# Refining an antibody Fv against a PaaI family thioesterase

The target is a PaaI family thioesterase from Campylobacterales: MGLKEKTHINIIELFTKLLGEKIRDFTLPPPSFEMMQCEIIDFNEAEKSLITKLPVLEQWQNPYGTMQGGMINAAIDNAVGPLSMLVAAPNMTRTIETKLIKAITMDIGFIYVKAKLAEEKKRRLTFEVEVVDENGVVYASSRVVNFIL

Starting Fv, numbered sequentially along each chain: VH: EVQLQESGPSLVKPSQTLSLTCSVTGDSSKIGQLSWIRKFPGNKLEYMGYIANKGYTYYHPSLKSRISITRDTSKNQYYLQLNSVTTEDTATYYCASFTGEVWGAGTTVTVSS VL: DIVLTQSPATLSVTPGDSVSLSCRASQSILNMLHWYQQKSHESPRLLIKYASESVSGIPSRFSGSGSGTDFTLSINSVETEDFGMYFCQQTLYEPKTFGGGTKLEIK

Here is the predicted structure of the unmutated complex.
Amino acid sequence: MGLKEKTHINIIELFTKLLGEKIRDFTLPPPSFEMMQCEIIDFNEAEKSLITKLPVLEQWQNPYGTMQGGMINAAIDNAVGPLSMLVAAPNMTRTIETKLIKAITMDIGFIYVKAKLAEEKKRRLTFEVEVVDENGVVYASSRVVNFIL
Amino acid sequence: EVQLQESGPSLVKPSQTLSLTCSVTGDSSKIGQLSWIRKFPGNKLEYMGYIANKGYTYYHPSLKSRISITRDTSKNQYYLQLNSVTTEDTATYYCASFTGEVWGAGTTVTVSS
Amino acid sequence: DIVLTQSPATLSVTPGDSVSLSCRASQSILNMLHWYQQKSHESPRLLIKYASESVSGIPSRFSGSGSGTDFTLSINSVETEDFGMYFCQQTLYEPKTFGGGTKLEIK
């Protein structure tokens, strides 16, 4: 089954199990996640990895007609955020270091953000992220560091 | 204690809009998110969608073009609207809490001319 | 959509028997599987949540097990009030889906 054909995961249900009645203290889906039309299409608890799918929208283009780098980082953090909540104690993003490898244009249709927890040392969480198309071509890679509160 | 009760027409003609109300009585603070489920003849259950605590809605993809789930918090009521019904929409309709721990009694809607 | 296949379709038993009802998912749903009972002319009643977690007010003779794709509802020493329909539901993937049901009936 390719990335394009995966069934999406209900983020509210996934976090209802995690949070129980405390879910009322959170806005789910997160507004930024919803604004970017993100969908979780894979979660692997053993590998501590998660994949989101989102469309490439016109309103995110820079003057050259490619997805703005800041919006690519927002997409990356919208994958790391949910993953980090599922696999670690409460934590917050500290750094996002992204390499923009190939321009993301609207004709791609959808991009997929593949995140995994690569390392946990004390309060420091290091995530490795790739932004790909449906065929697995890499458009960006990122190293994201979060700290446990 | 909290209770849910569905109300609305029992008979709707094809091509019309089905409108149902879910009324909450008792401790309404325990119902922040609400689901609509229907049961077809033959015991097939279908999850239609829900409305989340801040008003976000999810709809079954096969219904997305004709379904609407809304609420009026001042009346402690939730609403289901299903446009352009056919006989295949004949079912018993339930509202339920998001976690499935509280269900309404159900209301049977027949779609026929 | 995730397909949940319940078996058997009908299970005829004598009160006092212990039974197991099966629910199989078309792909892994972790433990996001819930069991419901529905008697004639009643609303569904949640019996077990998250594959094996008990629900307040449900008799202890009901228990659940399984994870991934294979799940079981067990009823130890069936009582006459237990006859009716049993449905499993998965909530991990959208759309949420129910199994086709198992009818538990008196032999």
């Amino acid at each position: 089954m390719g990335l394009k054909e995966k069934t999406h995961i209900n983020i509210i249900e996934l976090f209802t199990k995690l949070l129980g009645e405390k879910i009322r203290d959170f806005t789910l889906p997160p507004p930024s996640f919803e604004m970017m039309q993100c969908e979780i299409i894979d979660f692997n608890e053993a590998e501590k990895s998660l994949i989101t799918k989102l469309p490439v929208l016109e309103q995110w283009q820079n003057p050259y007609g490619t997805m703005q780098g800041g919006m690519i980082n927002a997409a990356i953090d919208n994958a790391v955020g949910p993953l980090s909540m599922l696999v670690a104690a409460p934590n917050m993003t500290r750094t996002i270091e992204t390499k923009l490898i190939k321009a993301i244009t609207m004709d791609i249709g959808f991009i997929y953000v593949k995140a995994k927890l690569a390392e946990e040392k004390k309060r420091r969480l290091t995530f490795e992220v790739e932004v790909v198309d449906e065929n697995g071509v890499v458009y960006a890679s990122s190293r994201v560091v979060n700290f446990i509160l | 204690e909290v209770q849910l009760q569905e109300s609305g027409p029992s008979l709707v003609k094809p091509s019309q809009t089905l409108s149902l109300t879910c009324s909450v009585t008792g401790d309404s603070s325990k119902i922040g998110q609400l689901s609509w489920i229907r049961k077809f003849p033959g015991n097939k259950l279908e999850y239609m969608g829900y409305i989340a605590n801040k008003g976000y809605t999810y709809y079954h993809p096969s219904l997305k073009s004709r379904i609407s789930i809304t609420r009026d918090t001042s009346k402690n009521q939730y609403y289901l609207q299903l446009n352009s019904v056919t006989t295949e929409d004949t079912a018993t309709y339930y509202c339920a809490s998001f976690t499935g721990e509280v269900w309404g009694a159900g209301t049977t809607v027949t779609v026929s001319s | 959509d995730i397909v949940l296949t319940q078996s058997p379709a009908t299970l005829s038993v004598t009160p006092g028997d212990s039974v197991s009802l099966s629910c199989r998912a078309s792909q892994s749903i972790l433990n996001m599987l819930h069991w419901y009972q529905q008697k004639s002319h009643e609303s569904p009643r949640l019996l077990i949540k998250y594959a094996s977690e008990s629900v307040s007010g449900i008799p202890s003779r009901f228990s659940g097990s399984g994870s991934g794709t294979d799940f079981t509802l067990s009823i130890n020493s069936v009582e006459t009030e237990d006859f009716g329909m049993y449905f499993c539901q998965q909530t991990l993937y959208e759309p949420k889906t129910f199994g086709g049901g198992t009818k538990l009936e008196i032999k």

All structures and binding outcomes here are computed predictions rather than measurements.

## Round 1: VH Y56R

VH Y56R, in CDR-H2, is computed to be unfavorable. It trades an aromatic ring for a flexible, positively charged side chain, but neither version can be placed reliably on the target, so contacts cannot explain the loss. The starting design remains the template.

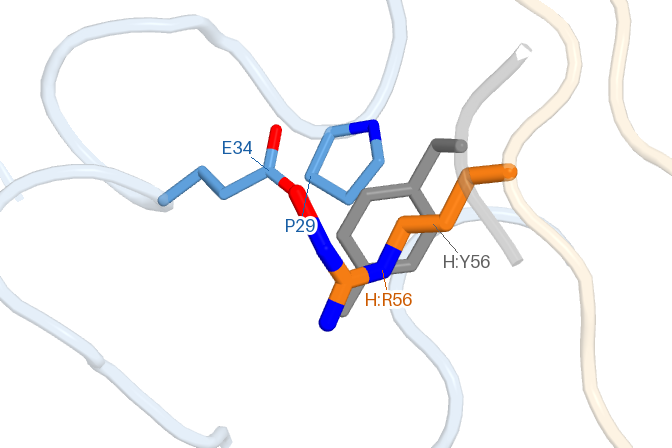
VH Y56R, with the old side chain in gray, the new one in orange and target P29 and E34 in blue. Throughout, dashed lines are the polar contacts of just the one model drawn; the text follows the consensus of the predictions, so the two can differ.

## Round 2: VL M32Y

VL M32Y, in CDR-L1, brings a large predicted gain and enters the template. The Fv now takes a well-defined position, with the tyrosine against target E13, L14 and K17. Its broad, rigid ring probably covers this helical patch better than flexible methionine can.

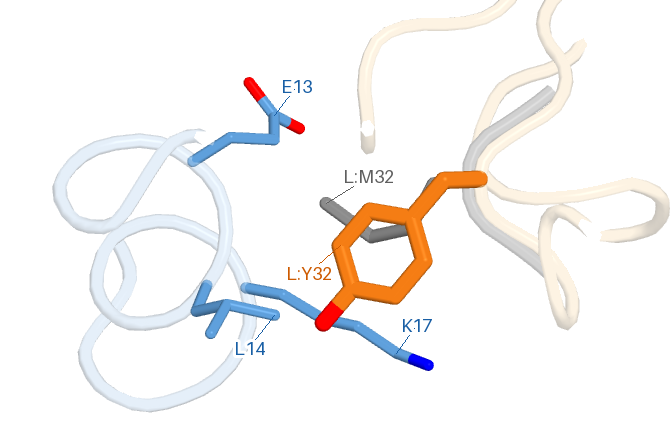
VL M32Y beside target E13, L14 and K17.

## Round 3: VL N31D and E94N

Pairing VL N31D in CDR-L1 with E94N in CDR-L3 is computed to be about neutral, so the template stands. VL D31 turns a hydrogen bond with target K17 into a salt bridge. VL N94 keeps the backbone hydrogen bond to target H8 and adds a bond to N10. These polar interactions may only repay the cost of displacing water, or the changes may offset each other.

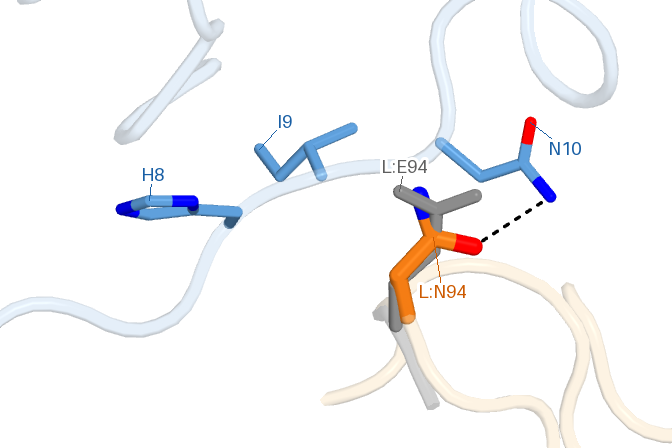
VL E94N beside target H8, I9 and N10.

## Round 4: VL Y32K and H34T

VL Y32K and H34T, both in CDR-L1, are expected to hurt greatly and are discarded. The Fv no longer has a reliable placement. VL H34 only grazes target E13 in the template, so the likelier cause is losing the tyrosine ring and putting a positive charge near target K17.

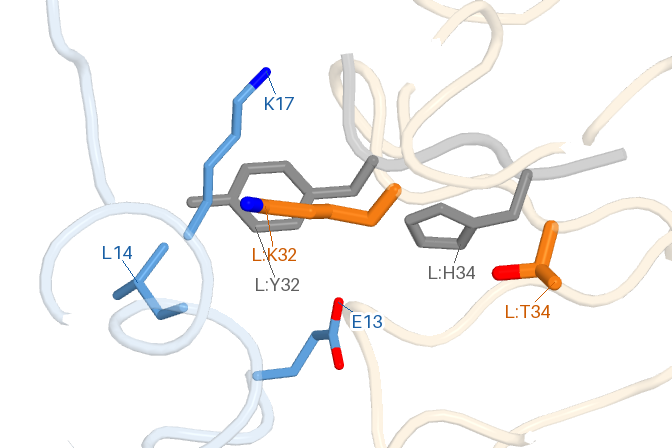
VL Y32K and H34T with target E13, L14 and K17.

## Round 5: VL T91R and E94S

In CDR-L3, VL T91R with E94S gives a large predicted loss, and neither is kept. The template's VL T91 hydrogen-bonds to target E13, while VL E94 lies along target H8 and N10. The variant has no dependable binding orientation. Arginine may crowd the threonine's site, though the serine could also contribute.

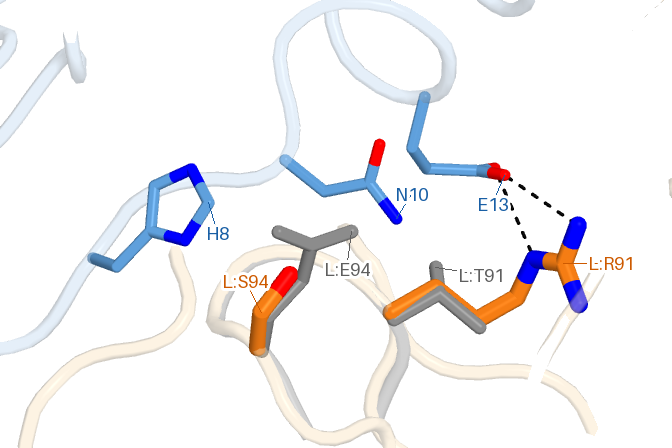
VL T91R and E94S with target H8, N10 and E13.

## Round 6: VH N53R and K54R, VL Y32M and E94D

Combining VH N53R and K54R in CDR-H2 with VL Y32M and E94D is computed to be unfavorable, leaving the template unchanged. VH R53 only brushes target R24, VH R54 rests on target T27, and VL D94 gains a hydrogen bond to target N10. However, VL M32 lacks the tyrosine's contact with target L14, and VL Y50 loses its hydrogen bond to target E13. Given round 2, the return to methionine plausibly outweighs any benefit.

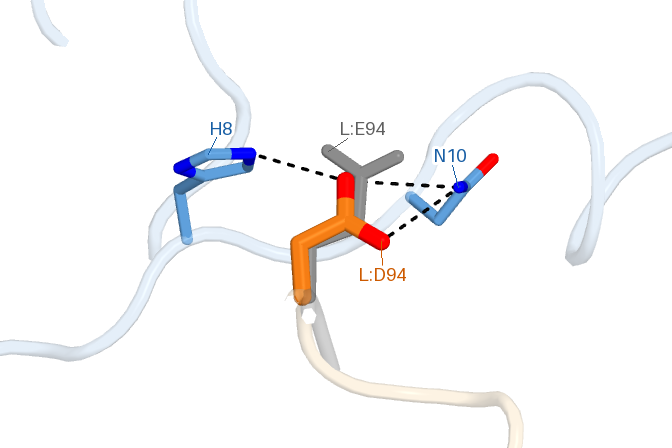
VL E94D beside target H8 and N10.

## Round 7: VH N53Q, K54R and Y56N, VL E94D

VH N53Q, K54R and Y56N, together with VL E94D, are expected to help, and all four join the template. Where lysine only skims target T27, VH R54 lies against it and forms a salt bridge with target E34. VH N56 preserves the tyrosine's contacts with target P29 and E34 and adds a hydrogen bond to E34. VH Q53 makes little contact.

The shorter acid, VL D94, hydrogen-bonds to target N10, as VH Y50 now does, and VH Q33 meets target I12. The richer polar network probably explains the gain, but no single change can take the credit.

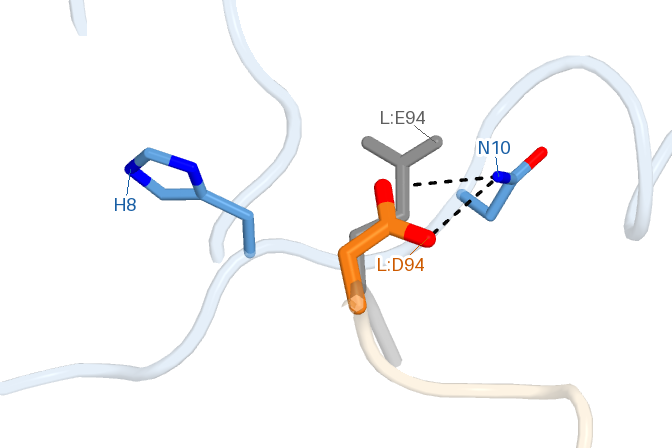
VL E94D with target H8 and N10.

## Round 8: VL Y32S

VL Y32S causes a large predicted loss and is dropped. Without the ring spanning target E13, L14 and K17, the Fv's placement becomes uncertain. Serine also carries a hydroxyl, so this lone change suggests that the site needs tyrosine's bulk and reach.

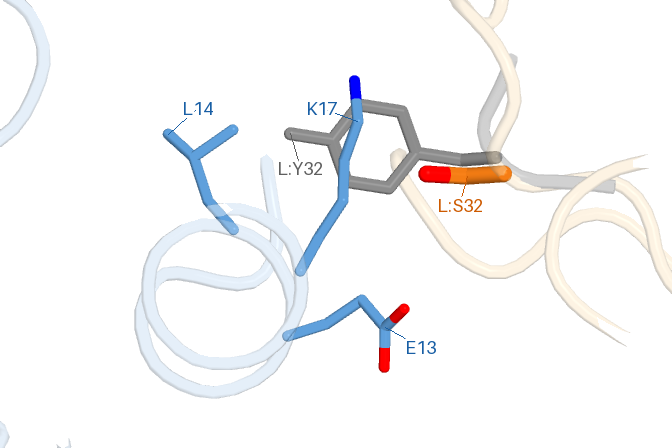
VL Y32S beside target E13, L14 and K17.

## Round 9: VH S29E, VL T91R

VH S29E in CDR-H1, combined with VL T91R, is expected to hurt and is not retained. VH E29 gains a backbone hydrogen bond to target R24, and VL R91 replaces threonine's hydrogen bond to target E13 with a salt bridge. Yet VH Q33 loses contact with target I12. Accommodating arginine may disturb nearby packing by more than the charge pair is worth.

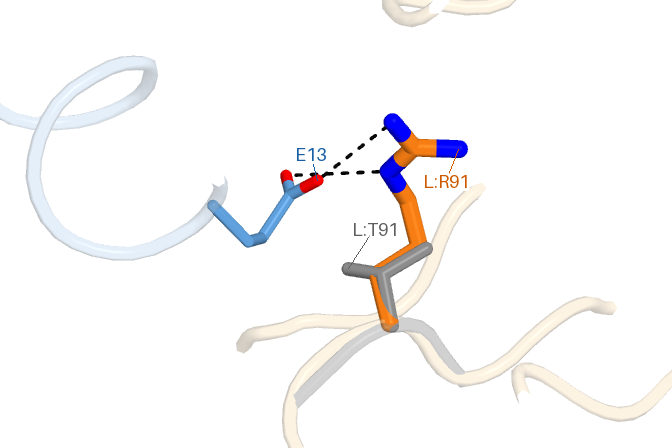
VL T91R beside target E13.

## Round 10: VL L30S, N31D and Y93V

VL L30S and N31D in CDR-L1, with Y93V in CDR-L3, yield a predicted gain and are carried forward. VL D31 again forms a salt bridge with target K17. VL V93 keeps the contact with target T7 but gives up I9, and VL position 30 has no lasting contact either way. Since N31D is also part of the neutral pair in round 3, the contacts leave the source of this gain unclear.

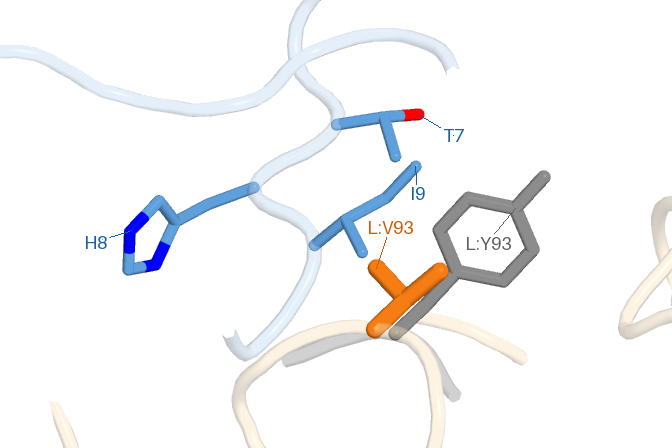
VL Y93V beside target T7, H8 and I9.

## Round 11: VH N56Y, VL Y32F, V93Y and D94N

VH N56Y with VL Y32F, V93Y and D94N is computed to be strongly unfavorable, so the template stays. The restored tyrosines add contacts with target E34 and I9, and VL F32 touches the same residues as Y32. However, VL N94 lacks aspartate's extra hydrogen bond to target H8, and VL Y50 loses one to the backbone of target K17. Polar detail may matter more here than added aromatic surface.

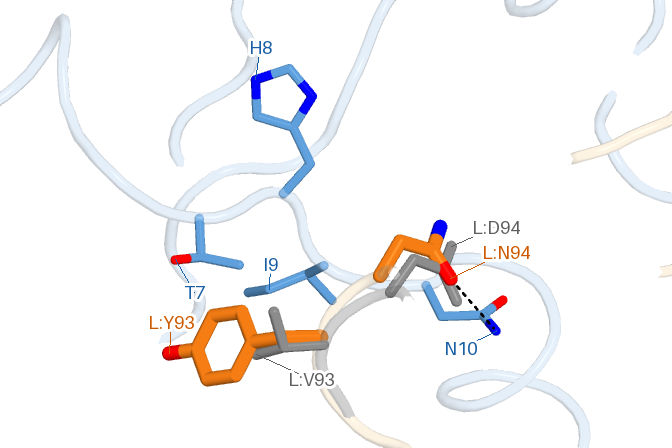
VL D94N and V93Y with target T7, H8, I9 and N10.

## Round 12: VH Y50S

VH Y50S, in CDR-H2, is expected to hurt severely and is set aside. Tyrosine hydrogen-bonds to target N10 and presses against I12, whereas serine holds neither. VH N56 also loses its contact with target P29. Serine appears too short to bridge the gap.

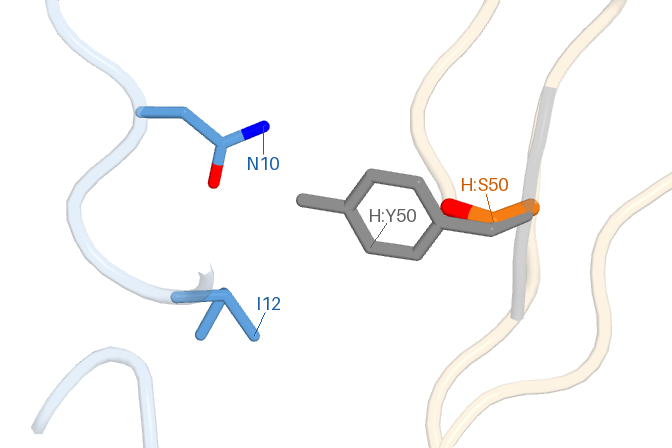
VH Y50S beside target N10 and I12.

## Round 13: VL Y32H and L92T

VL Y32H, with L92T in CDR-L3, produces a large predicted loss, and the template is retained. The variant has no well-defined position on the target. Histidine's smaller, more polar ring may cover the helix poorly. Threonine may also disrupt the fit of VL L92, which sits against target I9 and pairs backbones with N10.

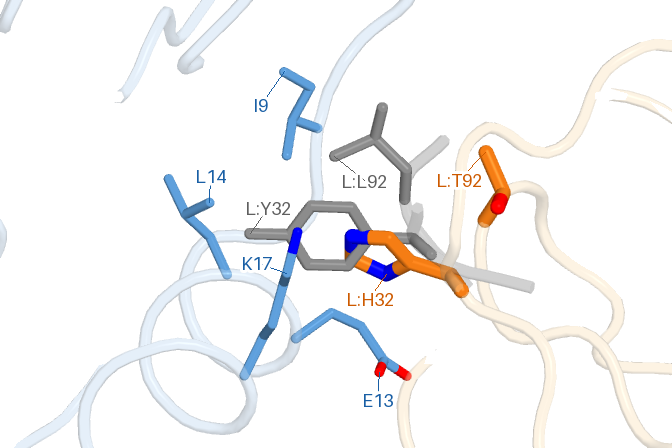
VL Y32H and L92T with target I9, E13, L14 and K17.

## Round 14: VH G32D and Y58N

VH G32D in CDR-H1 and Y58N in CDR-H2 are computed to be favorable and enter the template. Neither original residue touches the target consistently. VH D32 now grazes target I23 and R24, and VH N58 grazes target H8 and N10.

The clearer differences lie elsewhere: VH Q53 and R54 gain hydrogen bonds to the backbone of target L28, and R54 settles against target P29. The benefit may therefore be indirect, through better seating of CDR-H2.

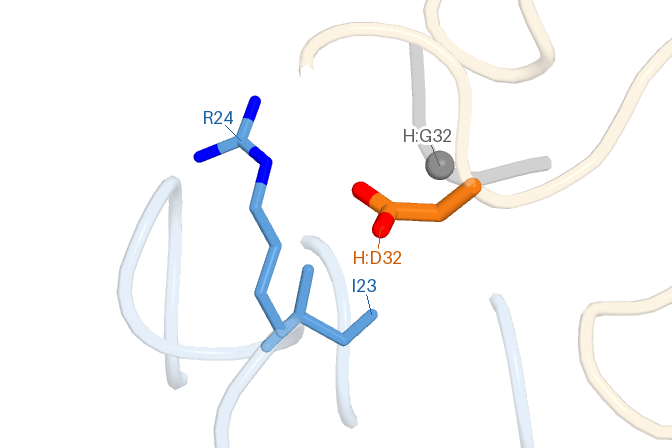
VH G32D beside target I23 and R24.

## Round 15: VH Y50I and N56S, VL Y50W

VH Y50I and N56S, with VL Y50W in CDR-L2, bring a large predicted loss and are not adopted. VH I50 loses target N10 and I12, and VH S56 gives up target P29 and the hydrogen bond to E34. VL W50 touches target T16 and K17 but lacks tyrosine's bond to E13. The bonds to target L28 also vanish, and new contacts with target T27 and E13 apparently cannot compensate.

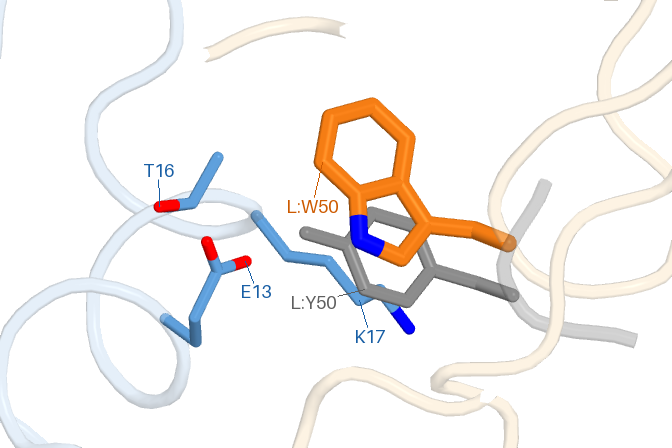
VL Y50W beside target E13, T16 and K17.

## The resulting design

The best design is the template from round 14, a large predicted gain over the start, with a confidently modelled interface. It carries VH G32D, N53Q, K54R, Y56N and Y58N, plus VL L30S, N31D, M32Y, Y93V and E94D.

Final sequence: VH: EVQLQESGPSLVKPSQTLSLTCSVTGDSSKIDQLSWIRKFPGNKLEYMGYIAQRGNTNYHPSLKSRISITRDTSKNQYYLQLNSVTTEDTATYYCASFTGEVWGAGTTVTVSS VL: DIVLTQSPATLSVTPGDSVSLSCRASQSISDYLHWYQQKSHESPRLLIKYASESVSGIPSRFSGSGSGTDFTLSINSVETEDFGMYFCQQTLVDPKTFGGGTKLEIK

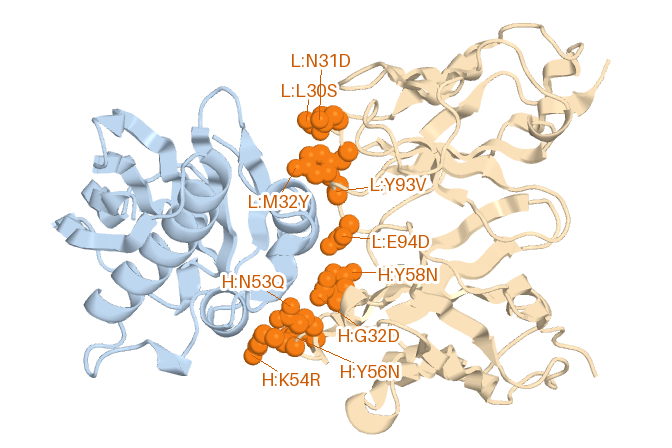
The final complex, with the target in pale blue, the binder in pale orange and side chains that differ from the start as orange spheres.

## What this target wants from a binder

The predictions most clearly favor two tyrosines, each tested by single changes: VL Y32 across target E13, L14 and K17, and VH Y50 at target N10 and I12.

Evidence for the rest comes from combined changes and modelled contacts. Target E13 takes hydrogen bonds from VL Y50 and T91 and a salt bridge from VL K96, while target K17 pairs with acidic VL D31. The target's T7–N10 loop suits aliphatic VL L92 and V93 and a short acid at VL 94. Around target L28, P29 and E34, the predictions favor arginine at VH 54 with amides at VH 53 and 56.

They disfavor replacing either key tyrosine, and both combinations containing arginine at VL 91 fare poorly. An added salt bridge or extra aromatic contact does not by itself ensure a predicted gain.